# Design notebook: a minibinder against a flagellar hook-associated protein 2 C-terminal domain-containing protein

The target is a flagellar hook-associated protein 2 C-terminal domain-containing protein from Agathobacter.

Target sequence: MRNFYSNNRDAMKSSKRKEYSITELAYDDSTALHRAAKKLKNYKYSDDENTDNIRGTVMALVDTYNNSIDSASNSSSSSMKRYAKQLKKLAGKYTDELEDIGITINKDGTLKANEELVKKADADTLNSLFGNDNDFTSSLYRVSRQMSSSSHDDYYTSLRTGSNINLTV

Starting binder, 73 residues: FRATEEEIEILLKIAEKYFDELDEDDALEIFFQLHFYYLKHPDSERAKKAIILLGKKANDKYSEEIVEELEKQ

The two are predicted to dock like this:
């Protein structure tokens, strides 16, 4: 059902980001973050066959989280700026758990992953952060869904208010 | 950001043939892409129909508002 639909819209490369407005980036970034959060929410952490896929999804989470912070913080939308602050607050609640898997929180609230440590994180450590015993993944899922939806509405609104201008630019 | 024309055809077929298998998140994401497409192709009754169905399934405040606007047409 979902193979080509998902289309692998992971984190956008920095060279491509210059091609888009901040409103477009906010939508893509938050949608990619939401996909990563949903995957992390849905894994069975006790199934050892998932552990490598979970590690890969964690790397995508870090990248999409950082992109979302950037685009939402630079958005003219007050809601998107508030969501960026909510994401930073959420990550700050889990500083120790993030560090256990090789992720540190930078001064600006973005995440820095040590890829070698993330690739070695075992299933129990991954479960302790992303599993059902705390609210990190569920909160990330909820906030990112709200961001994806809010940014879509921002874009839709910008097109409606600019209906007399060339939409292709 | 936006699905290509080829990807839009795939998304329309998913909405038409596999609607019942979509969860709220899949419906919302397909809704957004088809709505972007519809804004540039407002003559597409096929896209309008799919957007209305997906938006009702998506359980999202903004998609519900858009569906209400489209149903007034």
């Amino acid at each position: 059902m979902r193979n080509f639909y998902s289309n692998n819209r992971d984190a956008m490369k920095s060279s491509k980001r210059k091609e888009y407005s901040i409103t477009e980036l906010a939508y893509d970034d938050s949608t990619a973050l939401h996909r990563a959060a949903k995957k992390l929410k849905n894994y069975k952490y006790s199934d050892d066959e998932n552990t490598d896929n979970i590690r890969g999804t964690v790397m995508a989470l870090v990248d999409t989280y950082n992109n979302s912070i950037d685009s939402a913080s630079n958005s003219s939308s007050s809601s998107m700026k508030r969501y960026a602050k909510q994401l930073k607050k959420l990550a700050g609640k889990y500083t120790d758990e993030l560090e256990d898997i090789g992720i540190t929180i930078n001064k600006d609230g973005t995440l820095k992953a040590n890829e070698e440590l993330v690739k070695k994180a075992d299933a129990d450590t991954l479960n302790s952060l992303f599993g059902n015993d705390n609210d990190f993944t569920s909160s990330l899922y909820r906030v990112s869904r709200q961001m994806s939806s809010s940014s879509h509405d921002d874009y839709y609104t910008s097109l409606r208010t600019g209906s007399n201008i060339n939409l292709t630019v | 950001f936006r699905a290509t024309e080829e990807e839009i055809e795939i998304l329309l077929k998913i909405a038409e043939k596999y609607f019942d298998e979509l969860d709220e998140d899949d419906a919302l994401e397909i809704f957004f892409q088809l709505h972007f497409y519809y804004l540039k192709h407002p003559d597409s009754e096929r896209a309008k129909k799919a957007i209305i169905l997906l938006g009702k399934k998506a359980n999202d405040k903004y998609s519900e508002e858009i569906v209400e606007e489209l149903e007034k047409q």

Every structure, contact and binding outcome below is computed from a model; none has been measured.

## 1. Positions 25 and 36

The first variant carries two edits to the starting design, which is the current lead: D to E at position 25 and F to K at position 36, both on binder helix 2. D25 forms salt bridges with the target's K38 and R145, hydrogen-bonds to Y141 and also lies against H34. F36 packs against the target's Y27, H152 and Y155.

Predicted affinity is much lower, and the lead stays. The model settles on no reliable placement, so there are no new contacts to read. K36 would put a charge where a nonpolar ring sat among aromatic residues, which may hurt, but the two edits are not separated here.

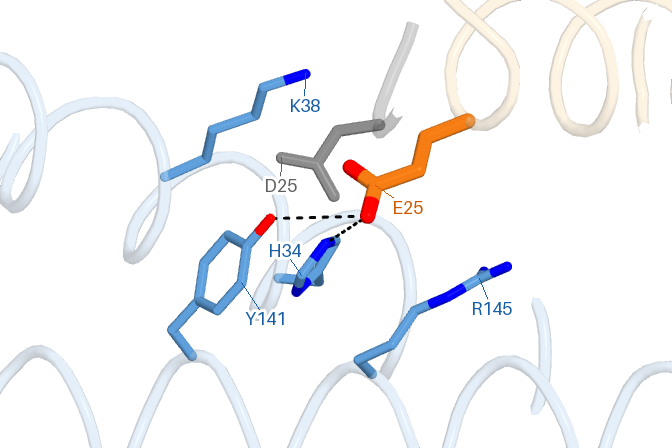
D to E at position 25, with the old side chain in gray, the new one in orange and the target's H34, K38, Y141 and R145 in blue. These views use one predicted model apiece and draw its polar contacts as dashes; only those that persist from model to model count as bonds in the text.

## 2. Positions 1 and 2

This variant changes the binder's first two loop residues: F to G at position 1 and R to L at position 2. F1 packs against the target's Y20, E24, Y27, D28 and Y155, and its backbone hydrogen-bonds to D28. R2 hydrogen-bonds to the target's Y155.

Computed binding goes up by a large margin, and the pair is carried forward as the current lead. G1 keeps only a backbone hydrogen bond, now to the target's E24, while L2 packs on E24 and Y27. Elsewhere, binder E29 gains a salt bridge with the target's R145. L2 probably helps by offering Y27 a nonpolar partner, but the contacts do not fully explain so large a gain, nor show which edit matters more.

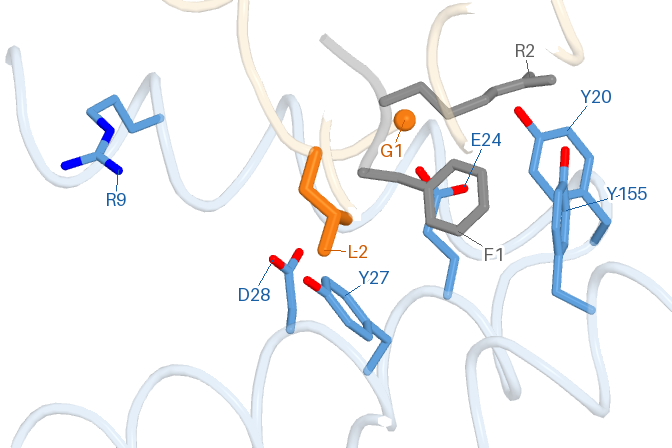
F to G at position 1 and R to L at position 2, near the target's E24, Y27, D28 and Y155.

## 3. Position 35

The edit is H to F at position 35 on helix 2. H35 hydrogen-bonds to the target's H152 and packs against both H152 and Y156.

Predicted affinity is much lower, so the lead stands. F35 still packs on the target's Y156 but loses H152 altogether. The binder also shifts, and E29 gives up its salt bridge with the target's R145. A likely factor is that F, lacking a polar group on its side chain, cannot replace the hydrogen bond to H152.

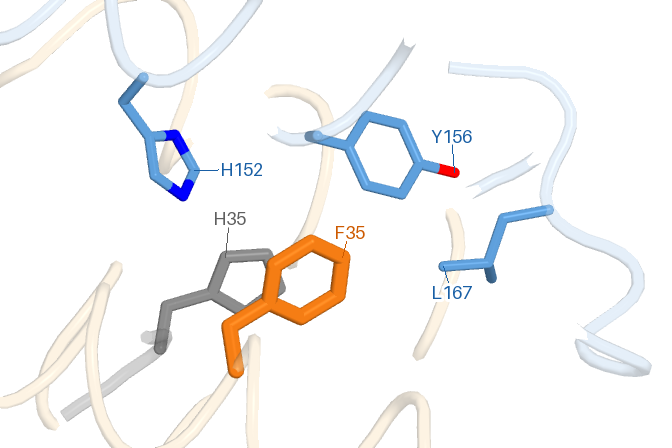
H to F at position 35, beside the target's H152 and Y156.

## 4. Position 29

Here the edit is E to W at position 29, also on helix 2. In the current lead, E29 forms salt bridges with the target's R35 and R145 and packs against T31 and R35.

Computed binding drops sharply; the variant is set aside. W29 turns up against the target's F4 and Y5, with both salt bridges gone. Replacing a negative charge with a large neutral ring may be costly beside two arginines, though this variant cannot separate the effect of charge from that of size.

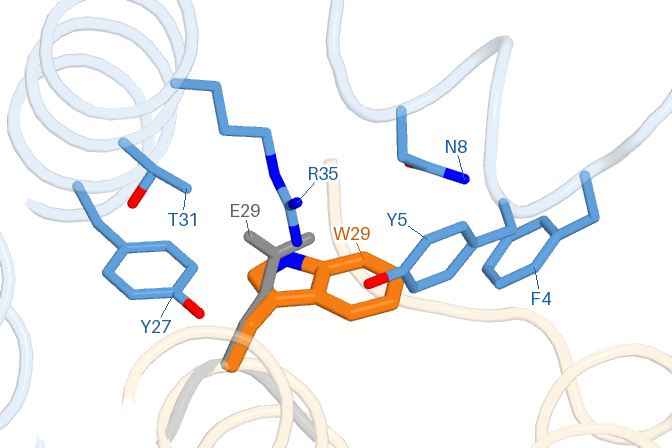
E to W at position 29, with the old binder laid onto the new pose, near the target's F4, Y5, T31 and R35.

## 5. Position 39

The edit is L to V at position 39, toward the end of helix 2. L39 packs against the target's Y155, Y156 and L159.

Predicted affinity is higher, and V39 joins the current lead. It packs on the target's Y156, L159 and R160, while a shift in the pose lets binder L2 reach Y155. D25 regains its hydrogen bond to Y141, although E29 loses its salt bridge with R145. The smaller nonpolar side chain perhaps allows a better overall fit.

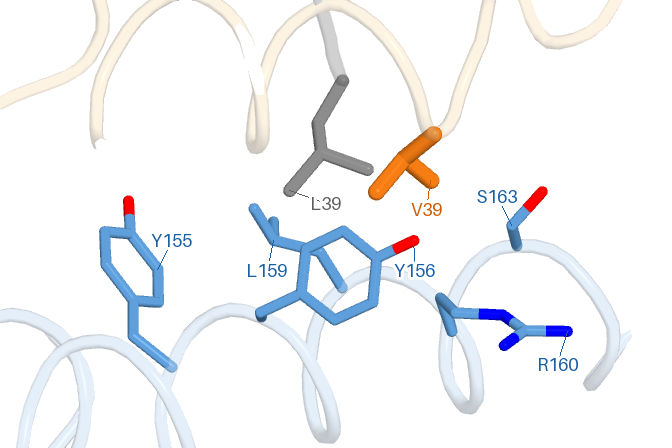
L to V at position 39, near the target's Y155, Y156, L159 and R160.

## 6. Position 25

This variant makes the edit D to W at position 25. In the current lead, D25 hydrogen-bonds to the target's H34 and Y141 and forms salt bridges with K38 and R145.

Computed binding goes down, and the lead is unchanged. W25 packs broadly, on the target's T31, H34, K38, R145 and S148, but makes no polar contact. Two backbone hydrogen bonds to R145, from binder E24 and N59, also disappear. The added packing probably cannot make up for a lost negative charge between two basic residues.

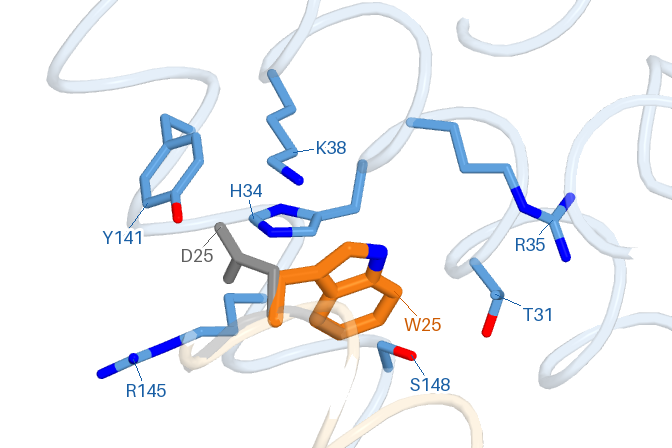
D to W at position 25, among the target's H34, K38, Y141 and R145.

## 7. Position 25

The same site now takes the edit D to K. The residue being replaced is again D25, with its salt bridges to the target's K38 and R145 and its hydrogen bonds to H34 and Y141.

The result is a much lower predicted affinity, and the lead stays. No dependable pose emerges, so K25 has no contacts to report. Reversing the charge would set K25 against the target's K38 and R145, and repulsion is the likely problem.

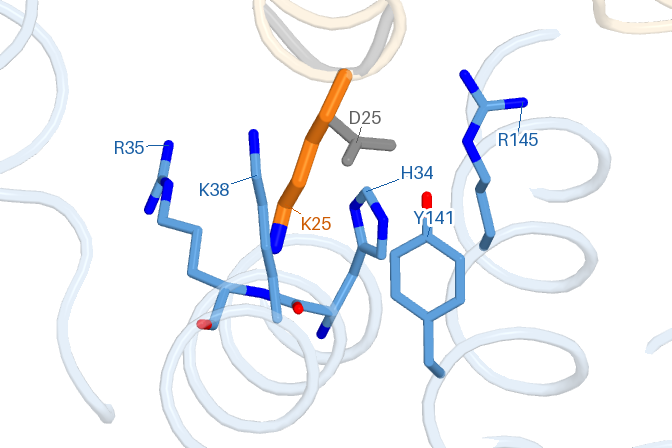
D to K at position 25, with the variant laid onto the earlier design's pose, near the target's K38 and R145.

## 8. Positions 1 and 32

Two edits come together: G to H at position 1 and F to Y at position 32. G1 makes a backbone hydrogen bond to the target's D28. F32, on helix 2, packs against the target's Y27, S148, S149 and H152.

Computed binding falls a long way, so neither edit is kept. H1 retains the backbone hydrogen bond and packs on the target's M12 and D28. Y32 gains a hydrogen bond to S149 but no longer packs on S148. The pose moves too, taking binder L2 off Y155. The local contacts look reasonable and do not explain the size of the drop, and the edits cannot be judged apart.

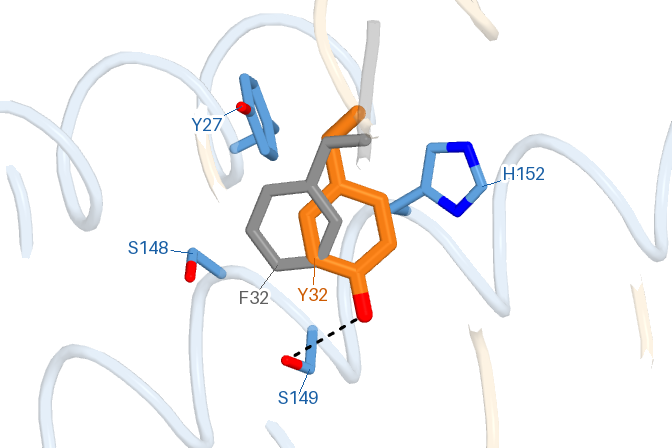
F to Y at position 32, beside the target's Y27, S148, S149 and H152.

## 9. Position 32

The edit is F to H at position 32. As before, F32 packs on the target's Y27, S148, S149 and H152, without a hydrogen bond.

Predicted affinity is higher, making this variant the current lead. H32 hydrogen-bonds to the target's Y27 and still packs on Y27, S148 and H152, giving up only S149. A plausible reason is that H keeps an aromatic ring, smaller than that of F, while adding a polar contact.

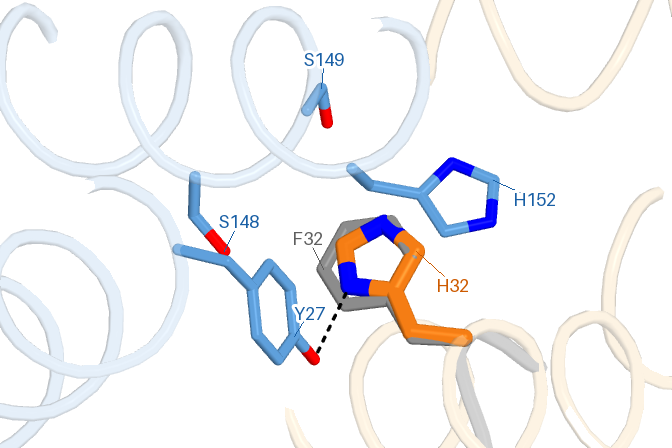
F to H at position 32, near the target's Y27, S148, S149 and H152.

## 10. Positions 32 and 62

This variant pairs H to Q at position 32 with Y to N at position 62, on helix 4. H32 has the contacts just described; Y62 packs against the target's S149 and S150.

Computed binding is far lower, and the lead holds. Q32 hydrogen-bonds to the target's Y27, R145 and S149, yet packs only on Y27 and H152. N62 moves to D153, and the pose shifts. Both edits remove an aromatic ring, which may outweigh the extra hydrogen bonds, but their effects remain entangled.

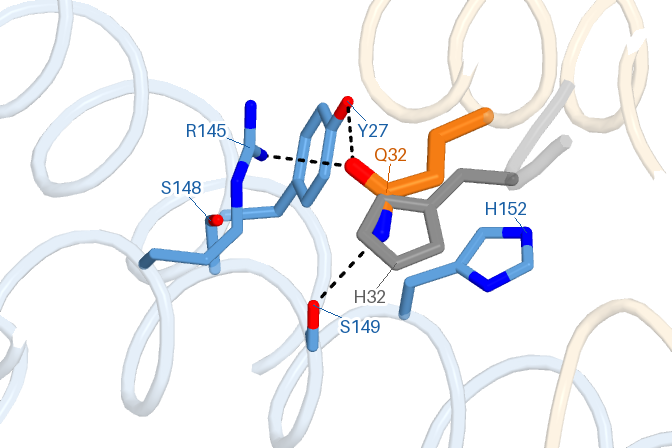
H to Q at position 32, near the target's Y27, R145, S149 and H152.

## 11. Position 32

The edit is H to Y at position 32, alone this time. H32 hydrogen-bonds to the target's Y27 and packs on Y27, S148 and H152.

Predicted affinity drops heavily; H32 remains in the lead. Y32 packs on all three of those residues plus S149, and its side chain hydrogen-bonds to the backbone of S149. The bond to Y27 is gone, as is the one from binder E24's backbone to R145. The larger ring may suit this spot less well, despite its many contacts.

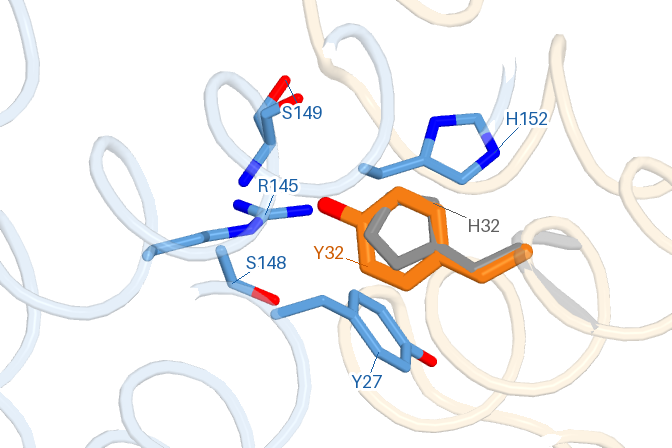
H to Y at position 32, near the target's Y27, S148, S149 and H152.

## 12. Position 39

The edit is V to M at position 39. V39 packs against the target's Y156, L159 and R160.

Computed binding goes down, leaving the lead as it was. M39 touches only Y156, and binder L2 also loses L159. The longer side chain is still nonpolar, so its size is the likelier difficulty.

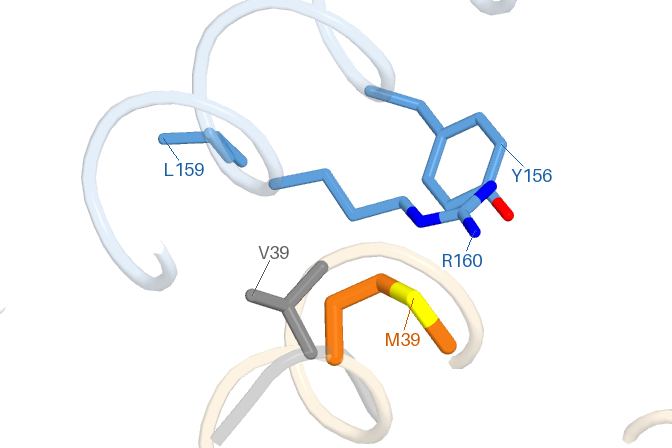
V to M at position 39, beside the target's Y156, L159 and R160.

## 13. Position 25

This time the edit is D to G at position 25. D25 still bridges the target's K38 and R145 and hydrogen-bonds to H34 and Y141.

Predicted affinity is lower, and D25 stays. G25 has only faint contact with the target's H34, Y141 and R145. Nearby binder acids partly step in, E24 pairing with R145 and D26 with K38. They apparently do not replace what the D25 side chain provides.

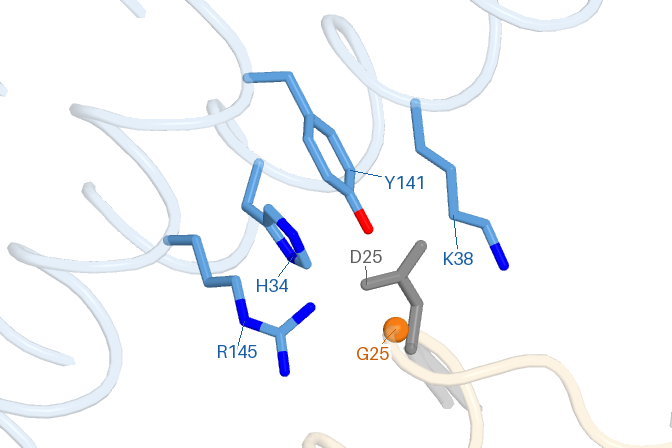
D to G at position 25, near the target's H34, K38, Y141 and R145.

## 14. Position 23

The edit is D to W at position 23, in the loop just before helix 2. D23 forms a salt bridge with the target's K38.

Computed binding falls steeply, and the lead does not change. The model gives no trustworthy pose, so W23's surroundings are unknown. Losing a negative charge opposite K38 probably contributes.

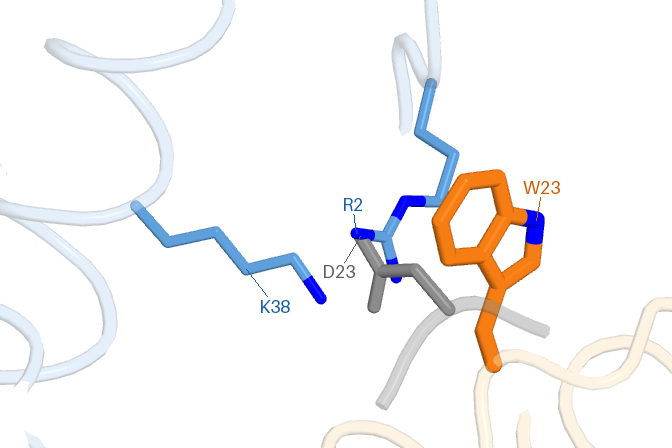
D to W at position 23, near the target's R2 and K38.

## 15. Positions 24 and 29

The last variant combines E to R at position 24 with E to V at position 29. E24's backbone hydrogen-bonds to the target's R145; E29 packs on T31 and R35 and forms a salt bridge with R35.

Predicted affinity is essentially unchanged, and the lead is retained. R24 keeps the backbone bond, adds a hydrogen bond to Y141 and packs on R145 despite their like charges. V29 packs on the target's Y5, without the salt bridge. Gains and losses may offset each other, but the pair cannot show which edit does what.

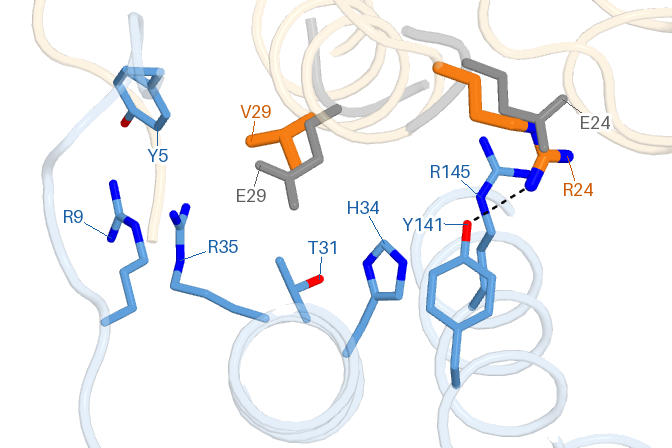
E to R at position 24 and E to V at position 29, near the target's Y5, R35, Y141 and R145.

## The overall best

The best design is the lead set in variant 9: the starting binder with F1G, R2L, F32H and L39V. Its predicted affinity is far higher than the start's.

Final binder sequence: GLATEEEIEILLKIAEKYFDELDEDDALEIFHQLHFYYVKHPDSERAKKAIILLGKKANDKYSEEIVEELEKQ

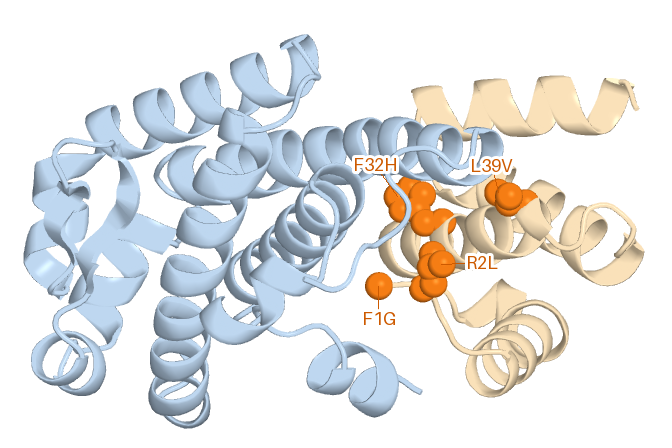
The whole final complex, with the target in pale blue, the binder in pale orange and the side chains that differ from the start as orange spheres.

## What this target wants from a binder

The predictions favor a binder helix that is acidic at one end and aromatic or nonpolar along the rest. Position 25 is the best-tested site: D, facing the target's K38 and R145, outranks W, G and K, while E was tried only alongside F36K. D23, opposite K38, also looks worth keeping. At position 29, W is strongly disfavored, but V came out level when paired with E24R, so a negative charge there is not clearly essential.

Near the target's Y27 and H152, position 32 favors H, a compact ring that can hydrogen-bond, over F and Y; Q also fared badly, though only together with Y62N. H35 appears valuable for its polar contact with H152. Position 39 favors V over the larger L and M against Y156 and L159. At the front loop, G1 with L2 is strongly preferred to F1 with R2, as a pair.

The predictions advise against positive charge facing K38 and R145, and against oversized side chains at positions 32 and 39. They also caution that more contacts, or more hydrogen bonds, need not mean stronger predicted binding.